# Side-chain swaps in a minibinder against homogentisate 1,2-dioxygenase

The binder covers a surface of homogentisate 1,2-dioxygenase from Methylobacteriaceae that runs from a short helix and proline-containing loop near the N-terminus across neighbouring β-strands, with charged residues around its edge. All structures and binding effects described here come from computation, and none has been measured.

Target sequence: MRRGLVTVAALLSGGLAQAAEVGCEPLAWTLDTERALIAAATEAGDRSSPPLARRLVMRPLSEVALPKPPERAPRDAGAHAGLASVTVPEPGLYRVTLDAEGWLDAIQDGTYRRAEAFTGVRDCPGIRKSVRFRLDAGPVTIQVTGPGGAIGLAVTREP

Starting binder, 64 residues: MEVTKEELKEIVEVNKAFTTGKPTEEQYAFYREFRAKYGLKNNQEVYELLEKHGIDPRDEGIDP

Co-folded model of the target and the binder:
């Protein structure tokens, strides 16, 4: 009986799962829901309240009217920015999750909301970072600055 | 059990590699051993330990 074919298939499956798990291991919390939301996201999006996801267009910083400067200065002069308007239905902790390099500001009532926690990885498929913000009910602007021309973004309530 | 200054420096460097570089197998091993030694469930609790010792992960070049 040629059991090598079954073994080869199992090794390939195991290898892929193990590699993804290793690169995601430093994540402080599980982001499988956010990965799926971002993977399905479009530029328009379907929702204005969490859970939501967008494929955010990132334009050169000189072309975007930012509500506030990024709280951390961009590393490169060629930085890009994008904005997402979010309606927060209840006060609480929310995650903003990105699939690529970007600095996140949550701006509400004219002020930066402090990030209470964050986690990030470079080798985790579909996930680069997630930042936890305490937000009040009402409108919030999520401001992303970074090097790319597009970014996947999800906003979810902390479970 | 008391975390040492040397361990704090190393876990900061390991976390910088997680977000800014390619971590080595030795750095992953250190991360797992450090968490096991101090009973830390995940990297959030590592960050909380750093903060208890006056180390803000954002100020250390861990790229959030």

In the starting model, the binder's Phe18, Tyr28 and Tyr31 gather around target Pro26. Its Tyr47, Pro57, Arg58 and Ile62 lie against target Phe118.

## 1. Tyrosine in place of Arg32

The predicted effect of tyrosine in place of binder Arg32 is strongly negative. From the second helix, the arginine rests against target Glu25 and forms a salt bridge with it. Tyrosine has no positive charge to offer, which probably explains why the variant cannot be placed reliably on the target. The starting design stays.

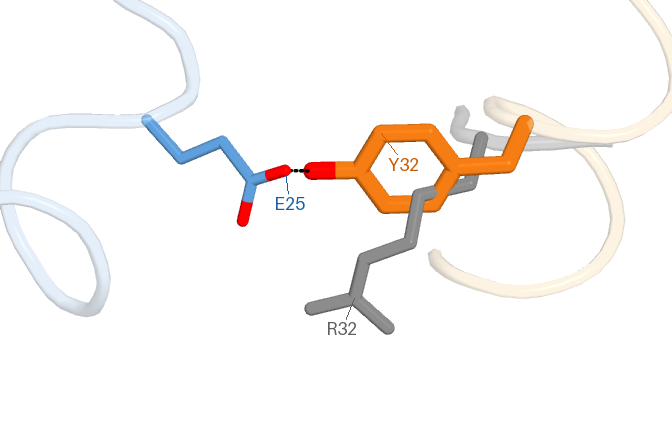
Tyrosine in place of Arg32 near target Glu25, with the old side chain gray, the new one orange and target residues blue. These views use one predicted model apiece and draw its polar contacts as dashes; a bond that most other predictions lack is treated as absent in the text.

## 2. Methionine in place of Tyr47

With methionine in place of binder Tyr47, the design performs worse in the predictions than the best design so far. The tyrosine, in the third helix, lies against target Phe118, whereas the variant has no dependable bound position. Flexible methionine may be a poor substitute for this ring-to-ring fit, and the swap is dropped.

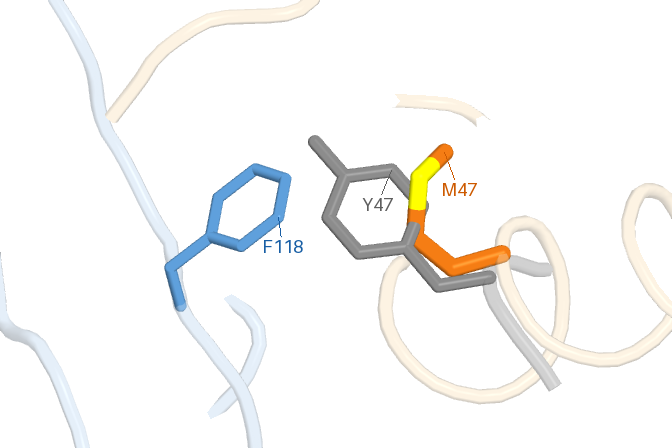
Methionine in place of Tyr47, beside target Phe118.

## 3. Arginine in place of Asp63

Incorporating arginine in place of binder Asp63 is expected to reduce affinity. The aspartate, in the C-terminal loop, only grazes target Arg72, Arg75, Arg128 and Lys129. A positive charge among these basic residues could be repelled, although the variant's placement is too uncertain to show this. Asp63 is retained.

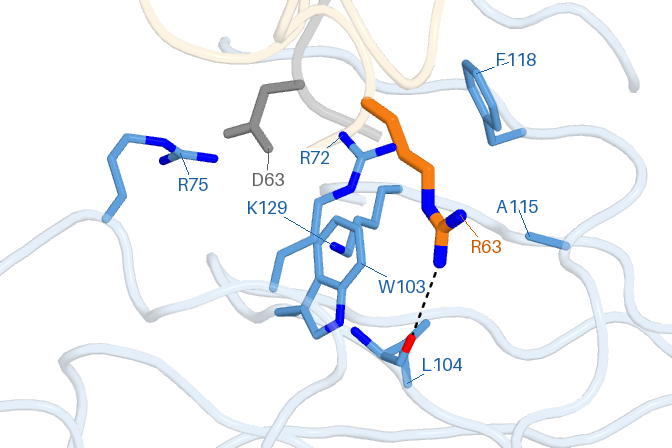
Arginine in place of Asp63, with target residues including Arg72, Arg75 and Lys129.

## 4. Phenylalanine in place of Gln44

Phenylalanine in place of binder Gln44 is computed to be unfavorable for binding. The glutamine, in the third helix, brushes target Ala28, Trp29 and Arg132. The new ring settles against target Ala117, but binder Asn43 loses its packing on target Ala28 and binder Ile62 leaves target Phe118. The added bulk seems to disturb the fit elsewhere, and the swap is discarded.

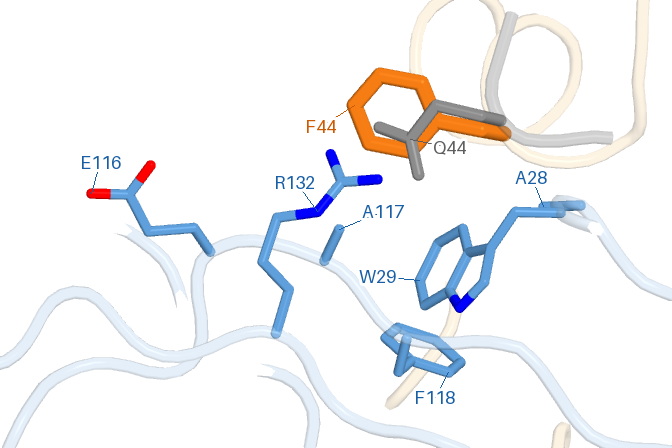
Phenylalanine in place of Gln44, with target residues including Ala28, Trp29, Ala117 and Arg132.

## 5. Glutamate in place of Asn43

The variant with glutamate in place of binder Asn43 behaves as a severely compromised binder in the modelling. The asparagine, in the third helix, hydrogen-bonds to the backbone of target Pro26 and sits against target Ala28. No convincing complex emerges with glutamate, perhaps because its carboxylate cannot donate a hydrogen bond and is costly to bury. The starting design stands.

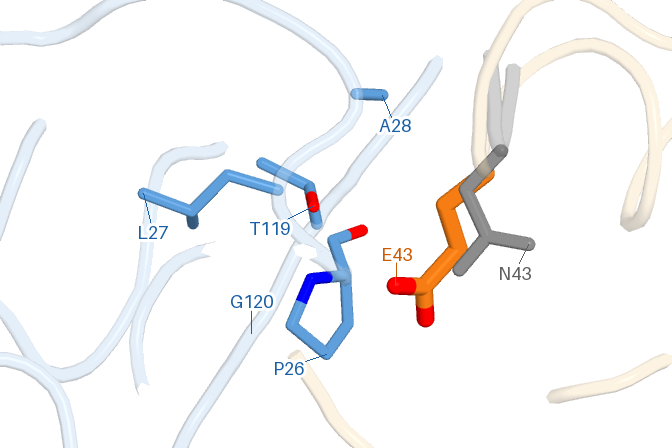
Glutamate in place of Asn43, near target Pro26, Ala28, Thr119 and Gly120.

## 6. Glutamate in place of Asp63

It would seem that glutamate in place of binder Asp63 leaves predicted affinity lower. The swap preserves the negative charge beside the target's basic cluster, yet the binding arrangement becomes uncertain. Since arginine also fares worse, charge cannot be the whole story. The loop may prefer a short side chain, but aspartate's faint contacts do not settle the matter. Asp63 stays.

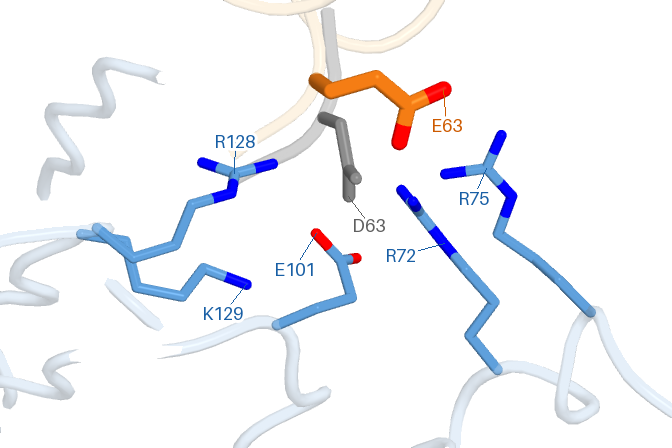
Glutamate in place of Asp63, among target Arg72, Arg75, Glu101, Arg128 and Lys129.

## 7. Tyrosine in place of Lys22 and valine in place of Pro23

Together, tyrosine in place of binder Lys22 and valine in place of Pro23 have a negative predicted effect on binding. In the loop after the first helix, Lys22 makes no consistent target contact and Pro23 just reaches target Asp123. These contacts do not explain why the variant lacks a reliable placement. Neither swap can be singled out, and both are dropped.

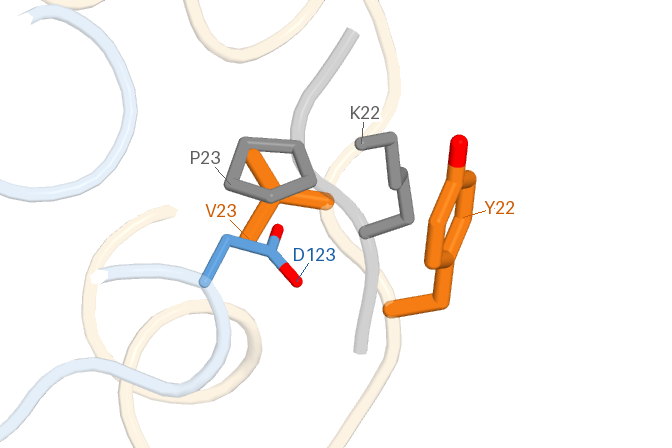
Tyrosine in place of Lys22 and valine in place of Pro23, with target Asp123.

## 8. Tyrosine in place of Arg32 and phenylalanine in place of Pro64

With tyrosine in place of binder Arg32 and phenylalanine in place of Pro64, the design is predicted to perform far worse than the best design so far. The original arginine pairs with target Glu25, while the terminal proline's backbone hydrogen-bonds to target Lys129. The variant's position is unresolved. The tyrosine swap alone causes a large loss in design 1, so little can be concluded about phenylalanine. Neither is kept.

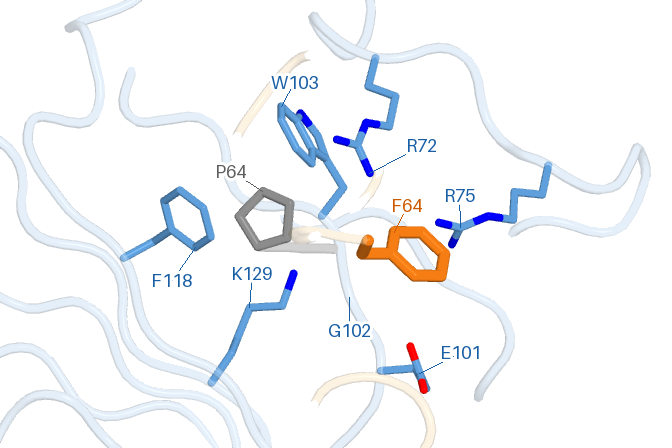
Phenylalanine in place of Pro64, overlaid on the earlier design's pose, with target residues including Trp103, Phe118 and Lys129.

## 9. Valine in place of Tyr31

Incorporating valine in place of binder Tyr31 is expected to reduce affinity sharply. The tyrosine extends from the second helix to cover target Pro26, a common pairing of aromatic and proline rings. Valine is probably too short to do so, and it is also less suited to helices. No trustworthy complex results, and Tyr31 remains.

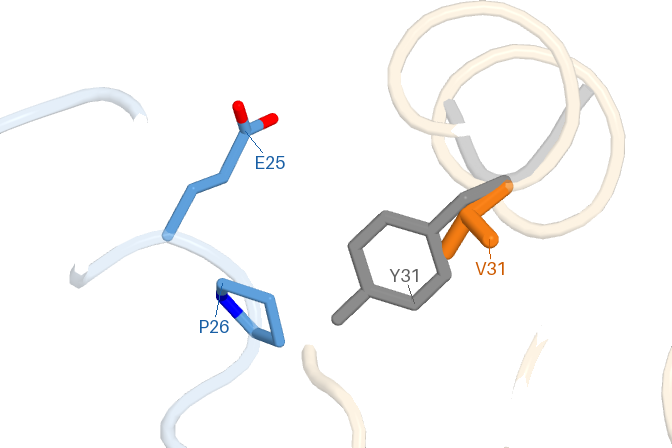
Valine in place of Tyr31, overlaid on the earlier design's pose, near target Glu25 and Pro26.

## 10. Glutamate in place of Pro23 and tryptophan in place of Tyr47

Glutamate in place of binder Pro23, combined with tryptophan in place of Tyr47, is computed to be highly unfavorable for binding. The first swap puts an acid in a loop near target Asp123, and the second enlarges the ring that meets target Phe118. Either could contribute, but the variant docks too uncertainly to separate them. Both are set aside.

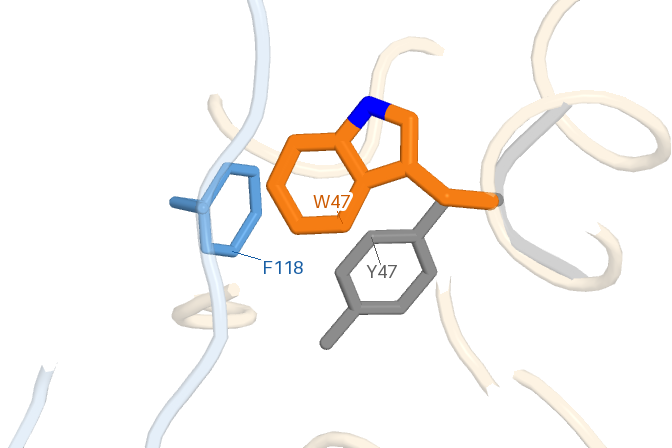
Tryptophan in place of Tyr47, overlaid on the earlier design's pose, beside target Phe118.

## 11. Asparagine in place of Thr19

The variant with asparagine in place of binder Thr19 is modelled as a weaker binder. Both residues, in the first helix, lie against target Gly120 and make a backbone hydrogen bond to target Arg128. Farther away, binder Ile62 loses touch with target Phe118, but the local contacts offer no explanation for the decline. Threonine is retained.

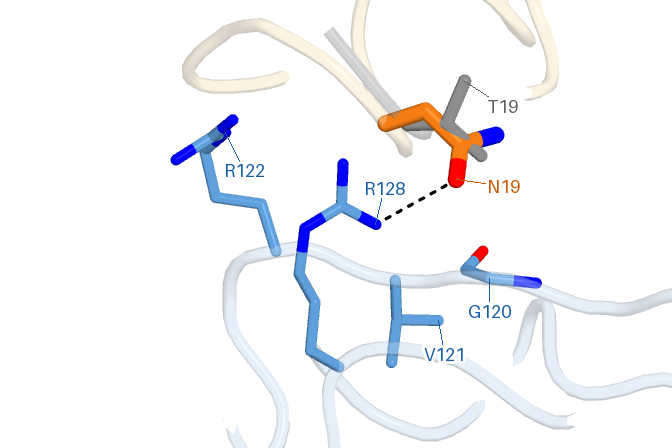
Asparagine in place of Thr19, with target Gly120, Val121, Arg122 and Arg128.

## 12. Serine in place of Arg32

Serine in place of binder Arg32 appears to leave predicted affinity much lower. Serine cannot reproduce the salt bridge to target Glu25, and the model finds no secure placement. A small residue and a large one both fare badly here, which points to the missing charge as the likely cause. The starting design remains the best design so far.

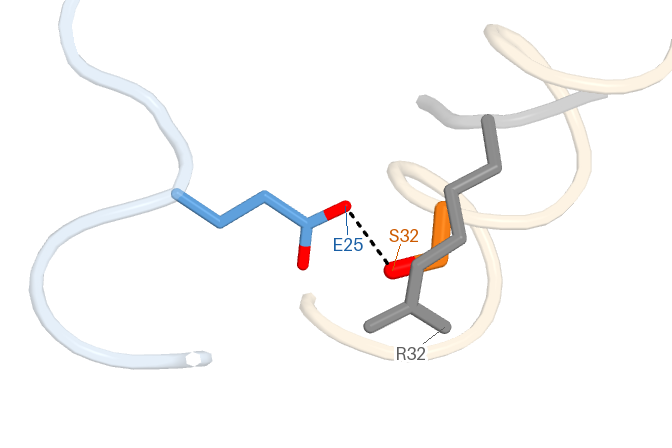
Serine in place of Arg32, near target Glu25.

## 13. Glutamine in place of Asn43

The predicted effect of glutamine in place of binder Asn43 is strongly positive. Asparagine's hydrogen bond to the target Pro26 backbone and its packing on Ala28 give way to a new arrangement. Glutamine, one methylene longer, rests on Pro26 and hydrogen-bonds to target Thr119 and the backbone of Gly120, linking the target's loop and strand. Glutamate has the same reach, so the neutral amide, which can donate hydrogen bonds, is probably essential to the gain.

Elsewhere, binder Asn42 gains a hydrogen bond to the target Ala28 backbone, binder Asp56 forms a salt bridge with target Arg72, and binder Arg58 meets target Trp103. Binder Tyr28 and Ile62 lose their packing on target Pro26 and Phe118, respectively. This becomes the best design so far, and Gln43 is carried forward.

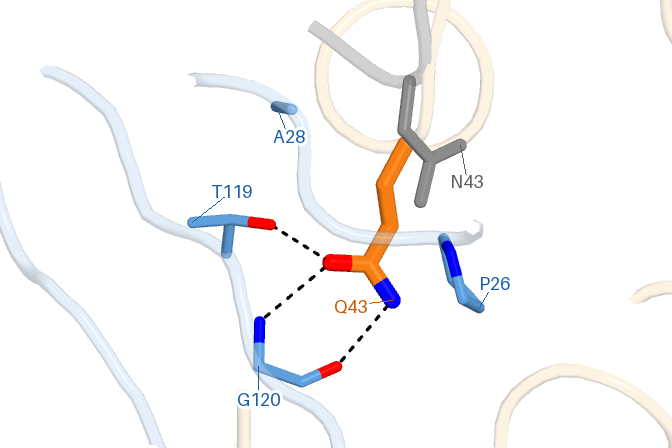
Glutamine in place of Asn43, with target Pro26, Ala28, Thr119 and Gly120.

## 14. Tryptophan in place of Tyr47

With tryptophan in place of binder Tyr47, the design performs far worse in the predictions than the best design so far. Tyrosine's contact with target Phe118 gives way to an ill-defined complex. Tested alone here, the swap suggests that aromatic character is not enough and that the larger indole fits poorly. Tyr47 stays.

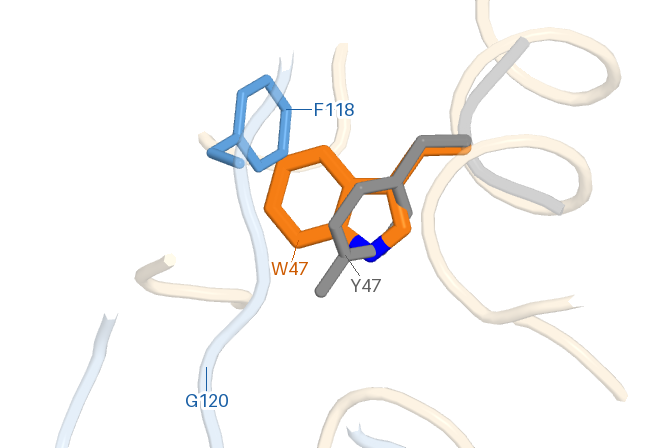
Tryptophan in place of Tyr47, near target Phe118 and Gly120.

## 15. Lysine in place of Arg58

Incorporating lysine in place of binder Arg58 is expected to reduce affinity. The arginine, in the C-terminal loop, lies against target Arg72, Trp103 and Phe118. Lysine adds a backbone hydrogen bond to Arg72 but no longer meets Trp103. Binder Tyr28 returns to target Pro26, while binder Asp63 loses a salt bridge with target Lys129. Arginine's flat guanidinium group may suit the aromatic surface better, and it is kept.

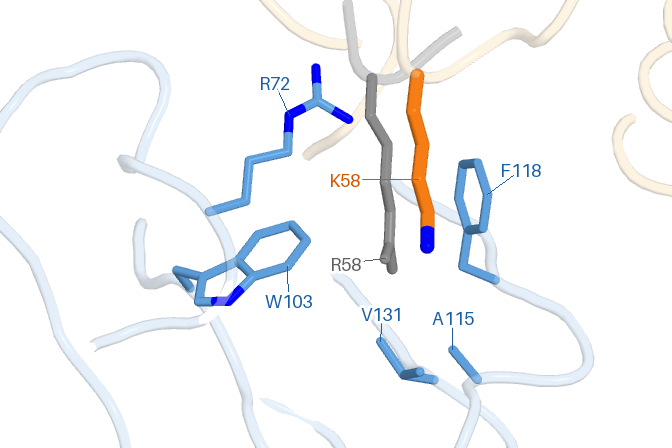
Lysine in place of Arg58, with target residues including Arg72, Trp103 and Phe118.

## 16. Leucine in place of Tyr47

Leucine in place of binder Tyr47 is computed to be very unfavorable for binding. Leucine still touches target Phe118, but binder Arg58 no longer does. Taken with methionine and tryptophan, this suggests that a ring of tyrosine's size helps organize the packing around Phe118. The swap is not adopted.

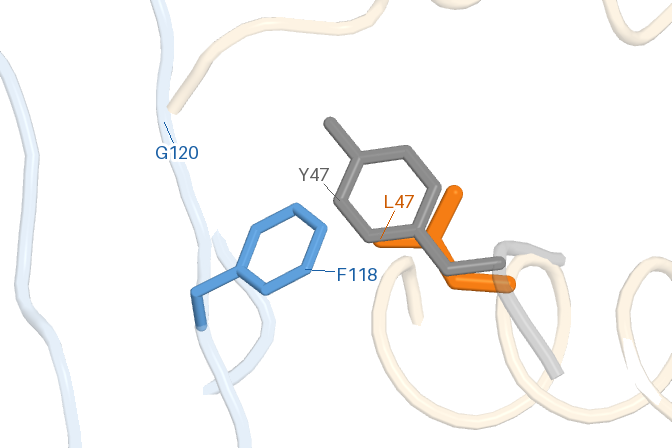
Leucine in place of Tyr47, near target Phe118 and Gly120.

## 17. Tyrosine in place of Lys22

The variant with tyrosine in place of binder Lys22 is modelled as a much poorer binder. In the best design so far, this loop lysine only skims target Asp123, yet the variant cannot be positioned with confidence. A lost charge attraction or an altered loop is possible, but so slight a contact does not account for the size of the drop. Lys22 remains.

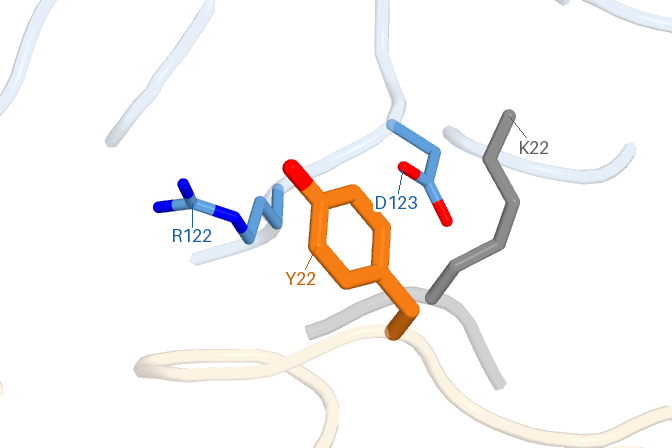
Tyrosine in place of Lys22, near target Arg122 and Asp123.

## 18. Serine in place of Thr20 and isoleucine in place of Pro64

It would seem that serine in place of binder Thr20, together with isoleucine in place of Pro64, leaves predicted affinity higher. In the first helix, serine grazes target Arg122 as threonine does. At the C-terminus, isoleucine keeps proline's contact with target Phe118 and its backbone hydrogen bond to Lys129, and also packs against target Thr119, Gly120 and Lys129.

Binder Tyr28 regains target Pro26, and binder Gln44 hydrogen-bonds to target Trp29. Binder Thr19 leaves target Gly120, and the salt bridge from binder Asp63 to target Lys129 disappears. Broader hydrophobic coverage could help, but neither swap is tested alone, so the credit belongs to the pair. Both enter the best design so far.

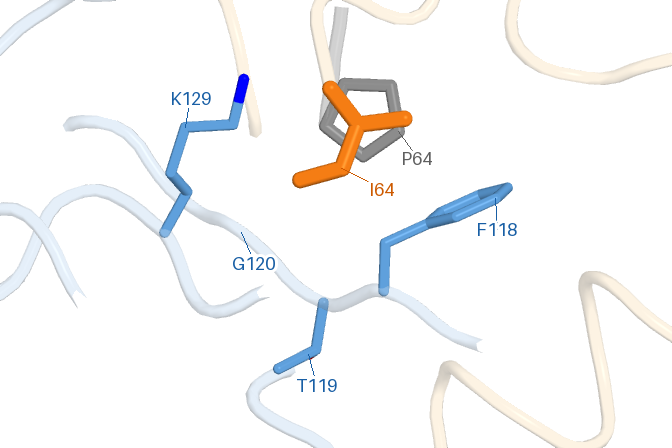
Isoleucine in place of Pro64, with target Phe118, Thr119, Gly120 and Lys129.

## 19. Tryptophan in place of Tyr31

The predicted effect of tryptophan in place of binder Tyr31 is positive. In the best design so far, tyrosine both covers target Pro26 and hydrogen-bonds to its backbone. Tryptophan keeps only the packing. Binder Thr19 returns to target Gly120, while binder Ile64 loses contact with target Thr119. Given the result with valine, a broad aromatic face probably matters more here than the hydrogen bond. The swap is kept.

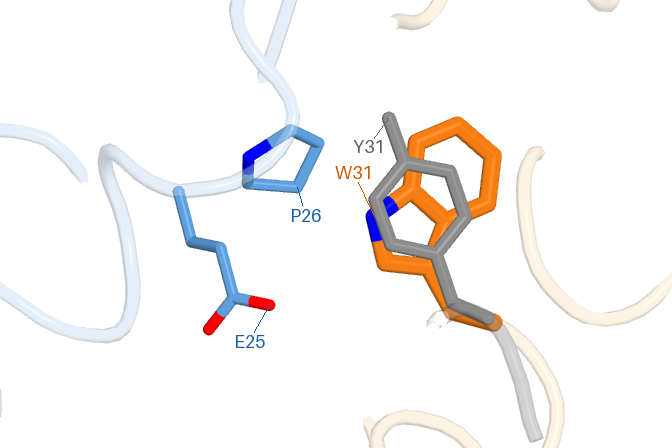
Tryptophan in place of Tyr31, beside target Glu25 and Pro26.

## The resulting binder and what the target favors

Design 19 is the best overall, carrying Ser20, Trp31, Gln43 and Ile64. Its interface is modelled with confidence, and it is predicted to bind far better than the starting design.

Final sequence: MEVTKEELKEIVEVNKAFTSGKPTEEQYAFWREFRAKYGLKNQQEVYELLEKHGIDPRDEGIDI

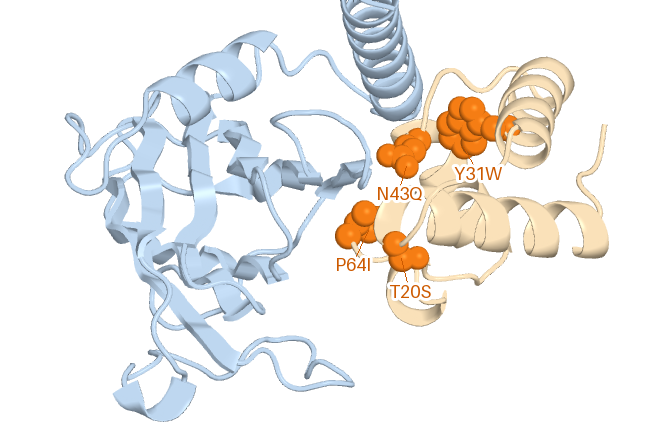
The whole final complex, with the target pale blue, the binder pale orange and side chains that differ from the start as orange spheres.

Around target Pro26, the predictions favor a large aromatic residue at binder position 31, alongside Phe18. They also favor glutamine at binder position 43, whose neutral amide reaches target Thr119 and Gly120. Target Glu25 appears to need a positive partner, supplied by binder Arg32 and, in the final model, Arg35 as well.

Around target Phe118, the predictions favor tyrosine at binder position 47 and arginine at 58, which also covers target Trp103. Isoleucine at 64 is supported only in combination with serine at 20. Acidic residues in the binder's tail meet the target's basic edge, with Asp56 and Asp59 pairing with target Arg72, and Asp63 with target Arg128.

The binder changes that the predictions disfavor are a neutral residue at 32, a small one at 31, an acid at 43, phenylalanine at 44, and methionine, leucine or tryptophan at 47. Even mild swaps at 19, 58 and 63 lower predicted binding, and the losses at 22 and 63 show that a residue with little direct contact is not necessarily free to change.